Designing an antibody Fv against an Acetobacter Rha family regulator

The target was a Rha family transcriptional regulator from Acetobacter, possibly just one domain of it.

Target sequence: MSVACSIIDGLGGTRPAAKQFGLPPSTVQSWKKSGFIPVTRILLVEKITGIPREELRPDLFSRTTQETQG

Starting VH and VL, each numbered sequentially along its chain: VH: EVQLVESGGGLVQPGGSLRLSCAASGFKGKPLIVHWVRQAPGKGLEWVAKIYAVIDRAYYADSVKGRFTISADTSKNTAYLQMNSLRAEDTAVYYCSRQGQGAARKALDYWGQGTLVTVSS VL: DIQMTQSPSSLSASVGDRVTITCRASQDTGSDLAWYQQKPGKAPKLLIYSDDTLQSGVPSRFSGSRSGTDFTLTISSLQPEDFATYYCQQEGPSRRWTFGQGTKVEIK

Backbone model:
Amino acid sequence: MSVACSIIDGLGGTRPAAKQFGLPPSTVQSWKKSGFIPVTRILLVEKITGIPREELRPDLFSRTTQETQG
Amino acid sequence: EVQLVESGGGLVQPGGSLRLSCAASGFKGKPLIVHWVRQAPGKGLEWVAKIYAVIDRAYYADSVKGRFTISADTSKNTAYLQMNSLRAEDTAVYYCSRQGQGAARKALDYWGQGTLVTVSS
Amino acid sequence: DIQMTQSPSSLSASVGDRVTITCRASQDTGSDLAWYQQKPGKAPKLLIYSDDTLQSGVPSRFSGSRSGTDFTLTISSLQPEDFATYYCQQEGPSRRWTFGQGTKVEIK
Repeated sequence: MSVACSIIDGLGGTRPAAKQFGLPPSTVQSWKKSGFIPVTRILLVEKITGIPREELRPDLFSRTTQETQG
Repeated sequence: EVQLVESGGGLVQPGGSLRLSCAASGFKGKPLIVHWVRQAPGKGLEWVAKIYAVIDRAYYADSVKGRFTISADTSKNTAYLQMNSLRAEDTAVYYCSRQGQGAARKALDYWGQGTLVTVSS
Repeated sequence: DIQMTQSPSSLSASVGDRVTITCRASQDTGSDLAWYQQKPGKAPKLLIYSDDTLQSGVPSRFSGSRSGTDFTLTISSLQPEDFATYYCQQEGPSRRWTFGQGTKVEIK
């Protein structure tokens, strides 16, 4: 399951997630379909969910040494 | 009803291991982001670890890094703390708690009752 | 990471007094601060998040404020049920969380 799907399901599915984001359900559903959160929405999703941007889009944000557990 | 229930505490010898569980209920439709916070007898709160369960990402305090492992089973809505190489200074009440959302995303809005871990000969 | 220093470590006050507890962060990270109340033998309870926002069910006599790296919890009129230890908390830049050492409030 993609990160986007995991987060949306963790918020109770498309409609509950959309309500929390203040976005149309169709917009949030498109994230499940594509499997990623668009770059323009990453900060919003971080704010609402508490999940850091480095975990939402690791391809766009580098992780620090803190995420390495040795 | 929203609940967090810890279990698995007890008496263990130094160098031993113990596994704590944190069962969450009543959080339907919310991501499971769990923290462990401990409190030694007569002392203050010390943050131990957190996990973003849906993405399986964990962070640790330096005092437990390499010895403790936090994990989660999202299908059971449960987090775990595996504690290895236990030391006397690990003696504490261990609380699980949940990270909030929105404006409360940098705070712990629900706490369990705690489970006592005693590391002693 | 951030160190959180609370003052005072303990205080005694009478019912009806205005009580102020401060928490100083070792650096300004822009991270929000939370306050917790803990009574003996009980788990901590969230009082305030985002520096100054009351958690649901928390009486309005509690308030929070921020000035730079100095954070303040105020109880405008101390009640007998406010006897407790209070902790501040932030997330540091490494995503690790830190609590202050605690402030014990005794009512006399």

Every structure and every effect on binding here was a computed best guess, and none was measured.

The first trial was VH Y59R. Seemingly, this variant's predicted affinity was far higher than that of the starting design. In CDR-H2, the tyrosine had hydrogen-bonded to target Glu55, whereas arginine formed a salt bridge with it and lay against target Glu67. The pose shifted, and VH Lys65 also paired with Glu67. Positive charge presumably suited this acidic patch, and the variant became the current lead.

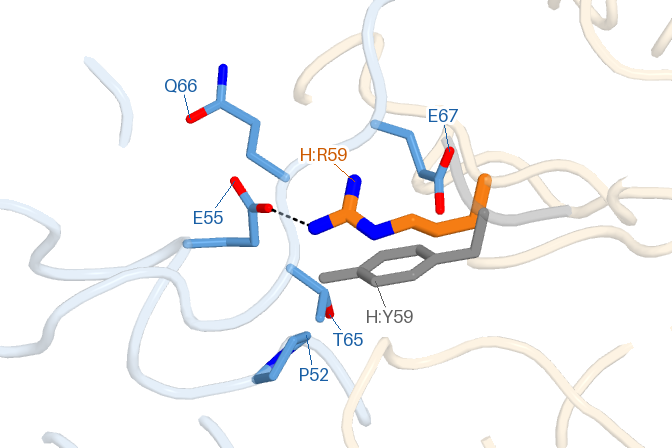
VH Y59R near target Glu55 and Glu67, with the old side chain gray, the new one orange and target residues blue. These views use one predicted model apiece and draw its polar contacts as dashes; the text counts only contacts that most of the models share.

Next came VH G29N+I55L, which probably left the binder holding more tightly, according to the prediction. In CDR-H1, Asn29 hydrogen-bonded to target Gln20, where glycine had lacked a stable partner. In CDR-H2, position 55 moved from target Ile7 and Glu55 to Val3, while VH Tyr52 let go of target Ile51. Either mutation could have been responsible, and both were carried forward.

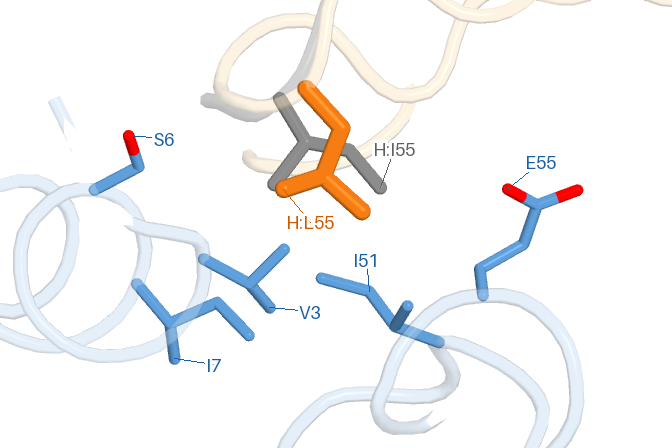
VH I55L among target Val3, Ile7, Ile51 and Glu55.

If VH R57Y + VL P93E were made, binding would be expected to suffer badly. Tyrosine still rested on target Glu55 but lacked the arginine's salt bridge, and VL Glu93 gained a backbone hydrogen bond with target Thr64. VH Gly102 lost its backbone bond to target Ile48. Making the binder more negative near an acidic surface may have hurt.

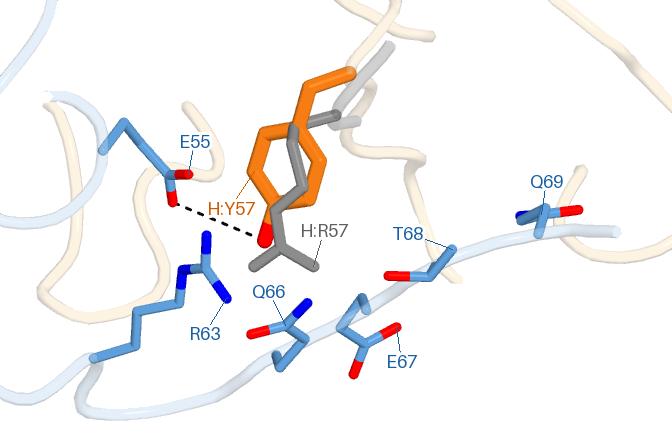
VH R57Y beside target Glu55 and Arg63.

With VH I33G+R59S, modelled affinity seemed far lower than that of the current lead. Ile33 in CDR-H1 had covered target Gly50 and Ile51, and glycine kept neither contact. Ser59 gave up the salt bridge to target Glu55 and only grazed Glu67. Hydrophobic packing and a charge pair vanished together, so their costs could not be separated.

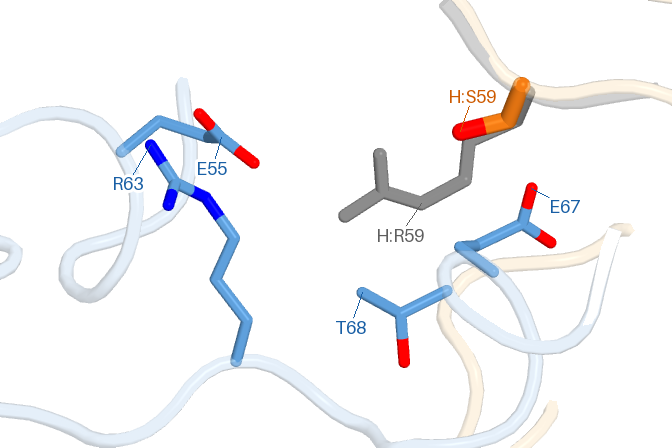
VH R59S with target Glu55, Arg63 and Glu67.

VH L55Y probably left the binder much less tightly bound, the prediction suggested. Leucine had touched target Val3; tyrosine kept that contact, added Ile51 and Glu55, and hydrogen-bonded to the Glu55 backbone. These extra contacts did not explain the result, though the ring may have been an awkward fit.

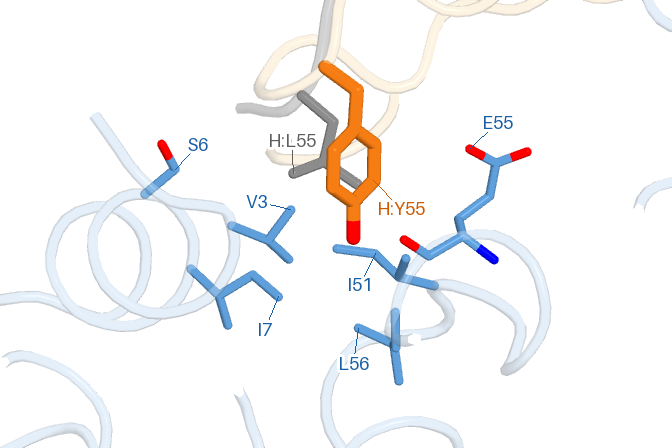
VH L55Y among target Val3, Ile51 and Glu55.

If VL R96I were made, predicted binding would be essentially untouched. This CDR-L3 arginine had only brushed target Gln66, and isoleucine found no lasting contact. The charge apparently mattered little here, and the current lead stayed.

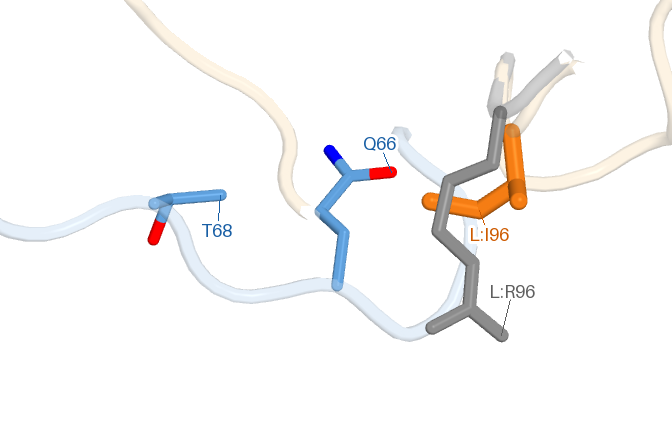
VL R96I near target Gln66 and Thr68.

Seemingly, the VH K28T variant's computed affinity was about the same as the current lead's. Neither side chain at this CDR-H1 position engaged the target consistently, and the mutation was not kept.

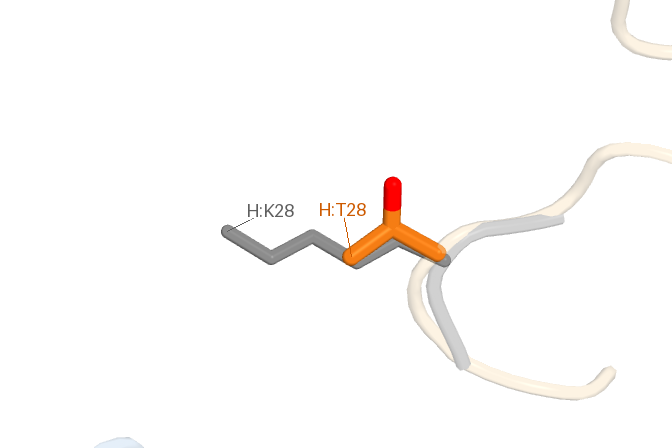
VH K28T, with no target residue near enough to draw.

VH Y52V was predicted to leave the binder holding far less tightly. The CDR-H2 tyrosine had lain across target Pro52 and Glu55, while valine reached only Ile51. The backbone bond from VH Gly102 to target Ile48 also went. A small branched side chain probably could not replace the broad face of the ring.

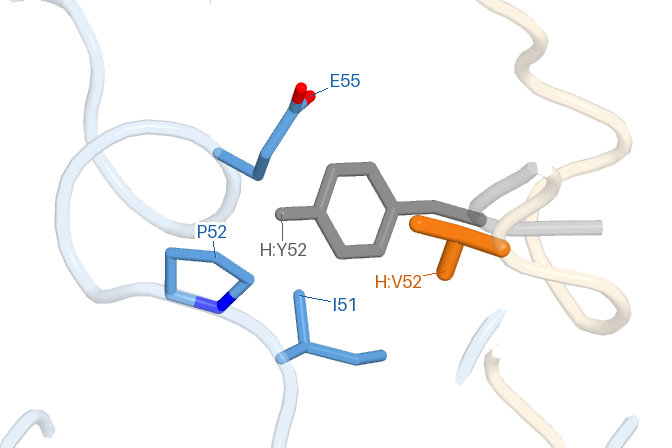
VH Y52V beside target Ile51, Pro52 and Glu55.

If VH Y52N were made, modelled binding would be severely compromised. Asparagine touched target Ile51 and hydrogen-bonded to Glu55, but gave up Pro52. The binder shifted, and VH Arg57 lost its salt bridge. A new hydrogen bond was apparently a poor exchange for aromatic packing against proline.

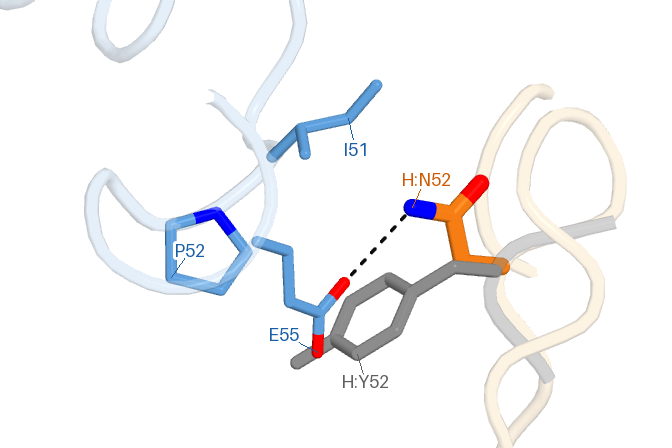
VH Y52N beside target Ile51, Pro52 and Glu55.

For VH I33P+A58S, predicted affinity appeared far lower than the current lead's. Proline kept the contact with target Gly50 but not Ile51, and Ser58 lost alanine's faint touch on target Thr68. The pose moved, gaining some contacts but parting VH Leu32 from target Gly10 and VH Val54 from target Ser6. Proline may have distorted CDR-H1, though it was not tested alone.

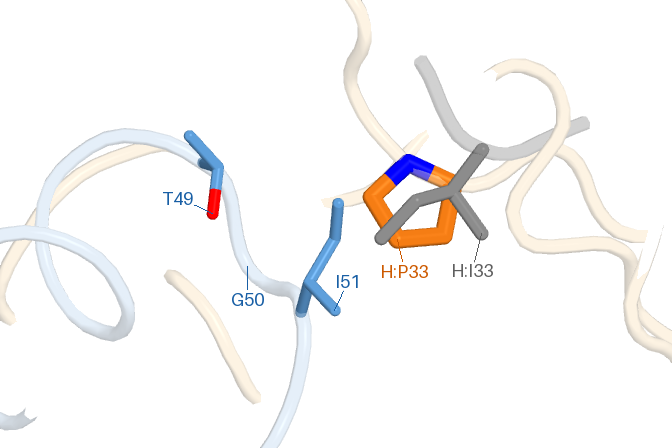
VH I33P against target Thr49, Gly50 and Ile51.

Probably, VH Y52W+G100R left the binder with a much looser hold, as modelled. Tryptophan lay on target Ile51 and Pro52 and hydrogen-bonded to the Gly50 backbone, but left Glu55, and VH Ile33 lost target Ile51. In CDR-H3, Gly100 had skimmed target Thr49, while arginine found no stable partner. The larger ring may have crowded its neighbours, or the loop may have needed glycine's flexibility.

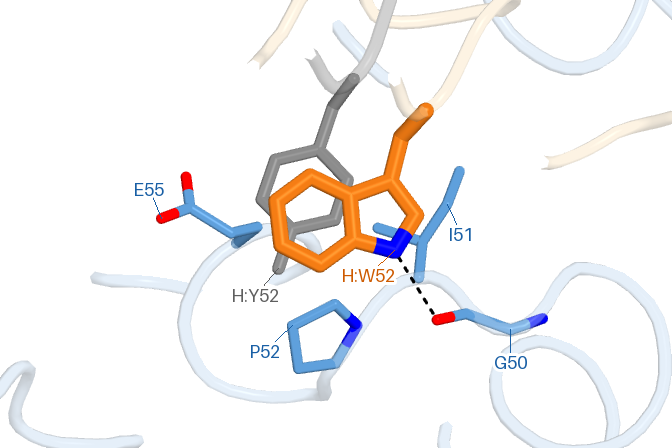
VH Y52W with target Gly50, Ile51, Pro52 and Glu55.

If VH R59D + VL P93T were made, binding would be expected to weaken. Aspartate paired with target Arg63 in place of Glu55, and VL Thr93 hydrogen-bonded to target Gln66. VL Arg95 switched its salt bridge from target Glu54 to Glu55, coming close to Arg63. The charge reversal thus seemed to relieve one repulsion only for another to appear.

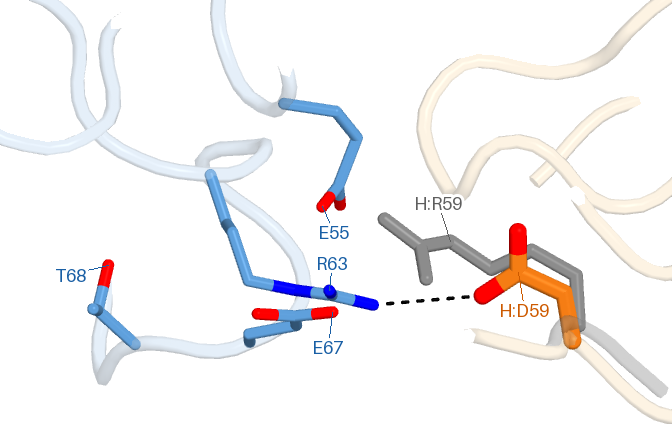
VH R59D near target Glu55 and Arg63.

Seemingly, the VL P93Q+R95V variant's computed affinity fell far below the current lead's. In CDR-L3, valine still leaned on target Pro52 but could not replace arginine's salt bridge to Glu54. VL Gln93 made no lasting contact, and the pose shifted. The missing charge pair was the likelier cause, since the original proline had hardly met the target.

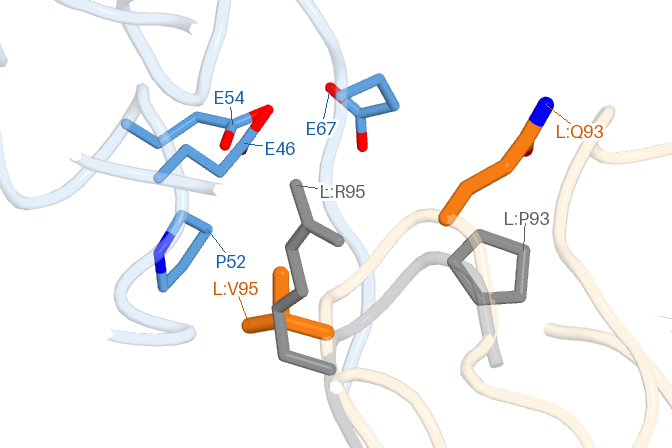
VL P93Q+R95V with target Pro52, Glu54 and Glu67.

VH R57K+Q101M probably left the binder bound more tightly, by prediction. In CDR-H3, glutamine had hovered at the edge of target Leu11, Ile48 and their neighbours, whereas methionine settled on Ile48. VH Lys57 stayed against target Glu55 without the salt bridge, but no longer approached the like-charged Arg63. VH Tyr52 regained target Ile51, and VH Arg59 added a bridge to target Glu54. Better hydrophobic packing, less repulsion or both may have helped, and this became the current lead.

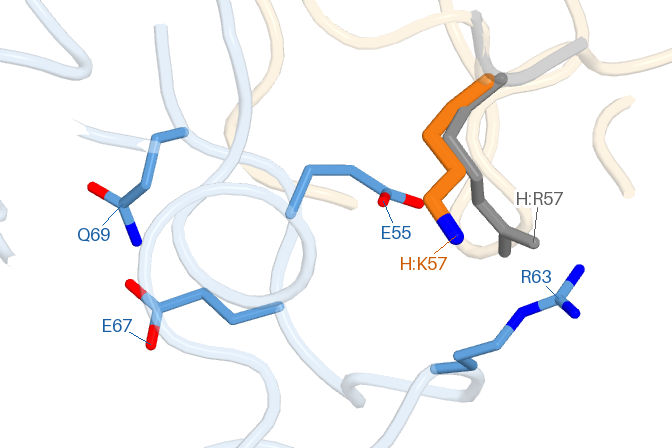
VH R57K beside target Glu55 and Arg63.

If VH Y52F+V54T were made, predicted binding would be compromised. Phenylalanine preserved the ring's contacts with target Ile51, Pro52 and Glu55. Threonine kept valine's contact with target Ser6 but lost Ile7, and VH Arg59 lost its bridge to target Glu54. A polar group may have suited that isoleucine poorly, though a role for the tyrosine hydroxyl could not be excluded.

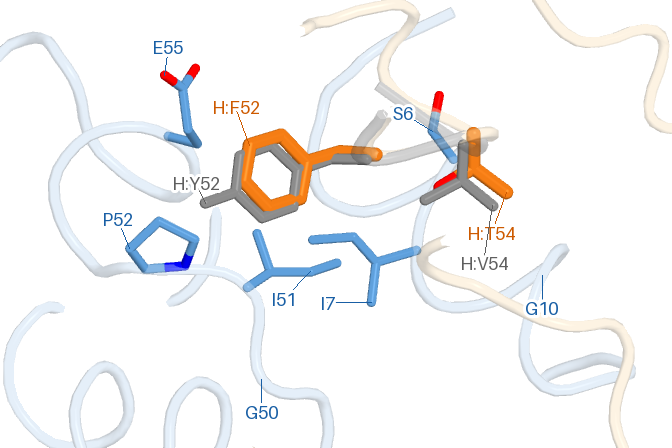
VH Y52F+V54T with target Ser6, Ile7, Ile51, Pro52 and Glu55.

With VH L55F + VL R95Y, modelled affinity seemed far lower than the current lead's. Phenylalanine traded target Val3 for Ile51, and tyrosine reduced the salt bridge with target Glu54 to a hydrogen bond. The pose shifted, and VH Arg59 lost Glu54 as well. Both mutations echoed earlier losses, one putting a ring at VH 55 and the other removing the charge at VL 95.

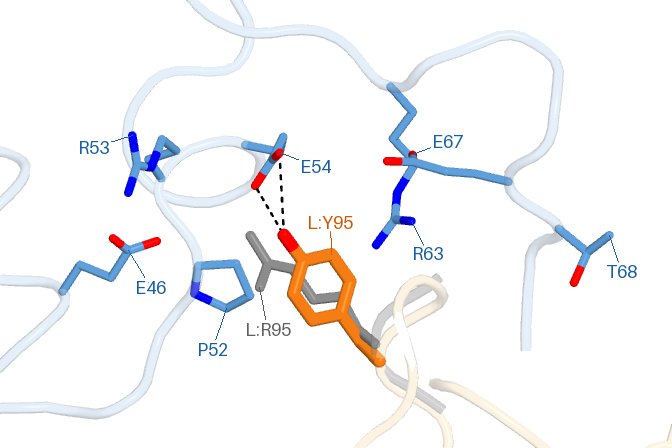
VL R95Y near target Pro52 and Glu54.

Probably, VL D32Q left predicted binding about as tight as before. Neither residue at this CDR-L1 position held onto the target. The bridge from VH Arg59 to target Glu54 disappeared here too, suggesting that it was dispensable. The mutation was not kept.

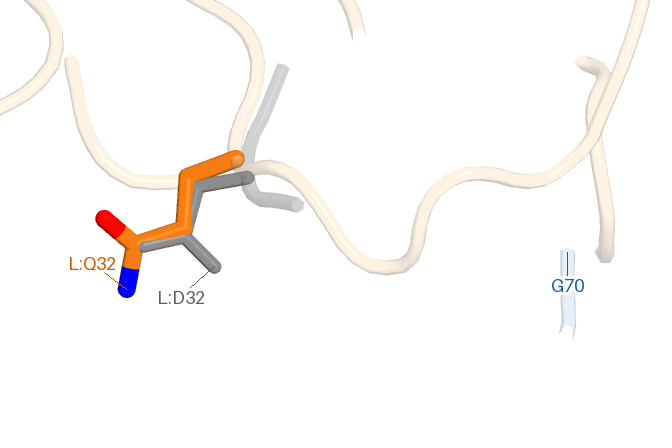
VL D32Q with target Gly70.

The best design overall carried VH G29N+I55L+R57K+Y59R+Q101M with an unchanged VL. It was predicted to bind far better than the start, through a confidently modelled interface.

Final sequence: VH: EVQLVESGGGLVQPGGSLRLSCAASGFKNKPLIVHWVRQAPGKGLEWVAKIYAVLDKARYADSVKGRFTISADTSKNTAYLQMNSLRAEDTAVYYCSRQGMGAARKALDYWGQGTLVTVSS VL: DIQMTQSPSSLSASVGDRVTITCRASQDTGSDLAWYQQKPGKAPKLLIYSDDTLQSGVPSRFSGSRSGTDFTLTISSLQPEDFATYYCQQEGPSRRWTFGQGTKVEIK

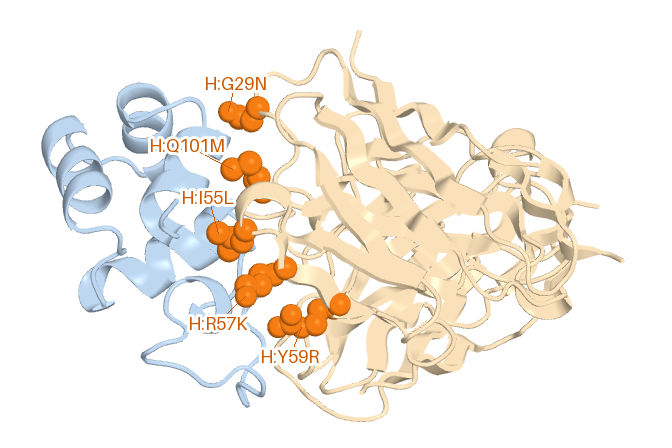
The whole final complex, with the target pale blue, the binder pale orange and the side chains that differ from the start as orange spheres.

So what did this target want from a binder? The predictions favored positive charge facing its Glu54 and Glu55, supplied by arginines at VH 59 and VL 95. Only VH Arg59 showed its benefit as a single mutation. Alongside them, they favored lysine at VH 57, clear of target Arg63, in combination with methionine at VH 101 on target Ile48.

Over the less polar surface, they favored well-fitted packing: tyrosine at VH 52 across target Ile51 and Pro52, and aliphatic side chains around it, with VH Leu32 on target Gly10 and Leu11, VH Ile33 on target Gly50 and Ile51, VH Val54 on target Ser6 and Ile7, and VH Leu55 on target Val3. Hydrogen bonds from VH Asn29 to target Gln20 and from the VH Gly102 backbone to target Ile48 completed the site, with VH Arg105 resting on target Lys47 and Gly50.

The predictions argued against shrinking VH 52 or placing a ring at VH 55. Less directly, through paired mutations, they argued against tryptophan at VH 52, glycine or proline at VH 33, and removing the positive charges near the glutamates. Mutations at the fringe changed little, and extra contacts alone did not guarantee tighter predicted binding.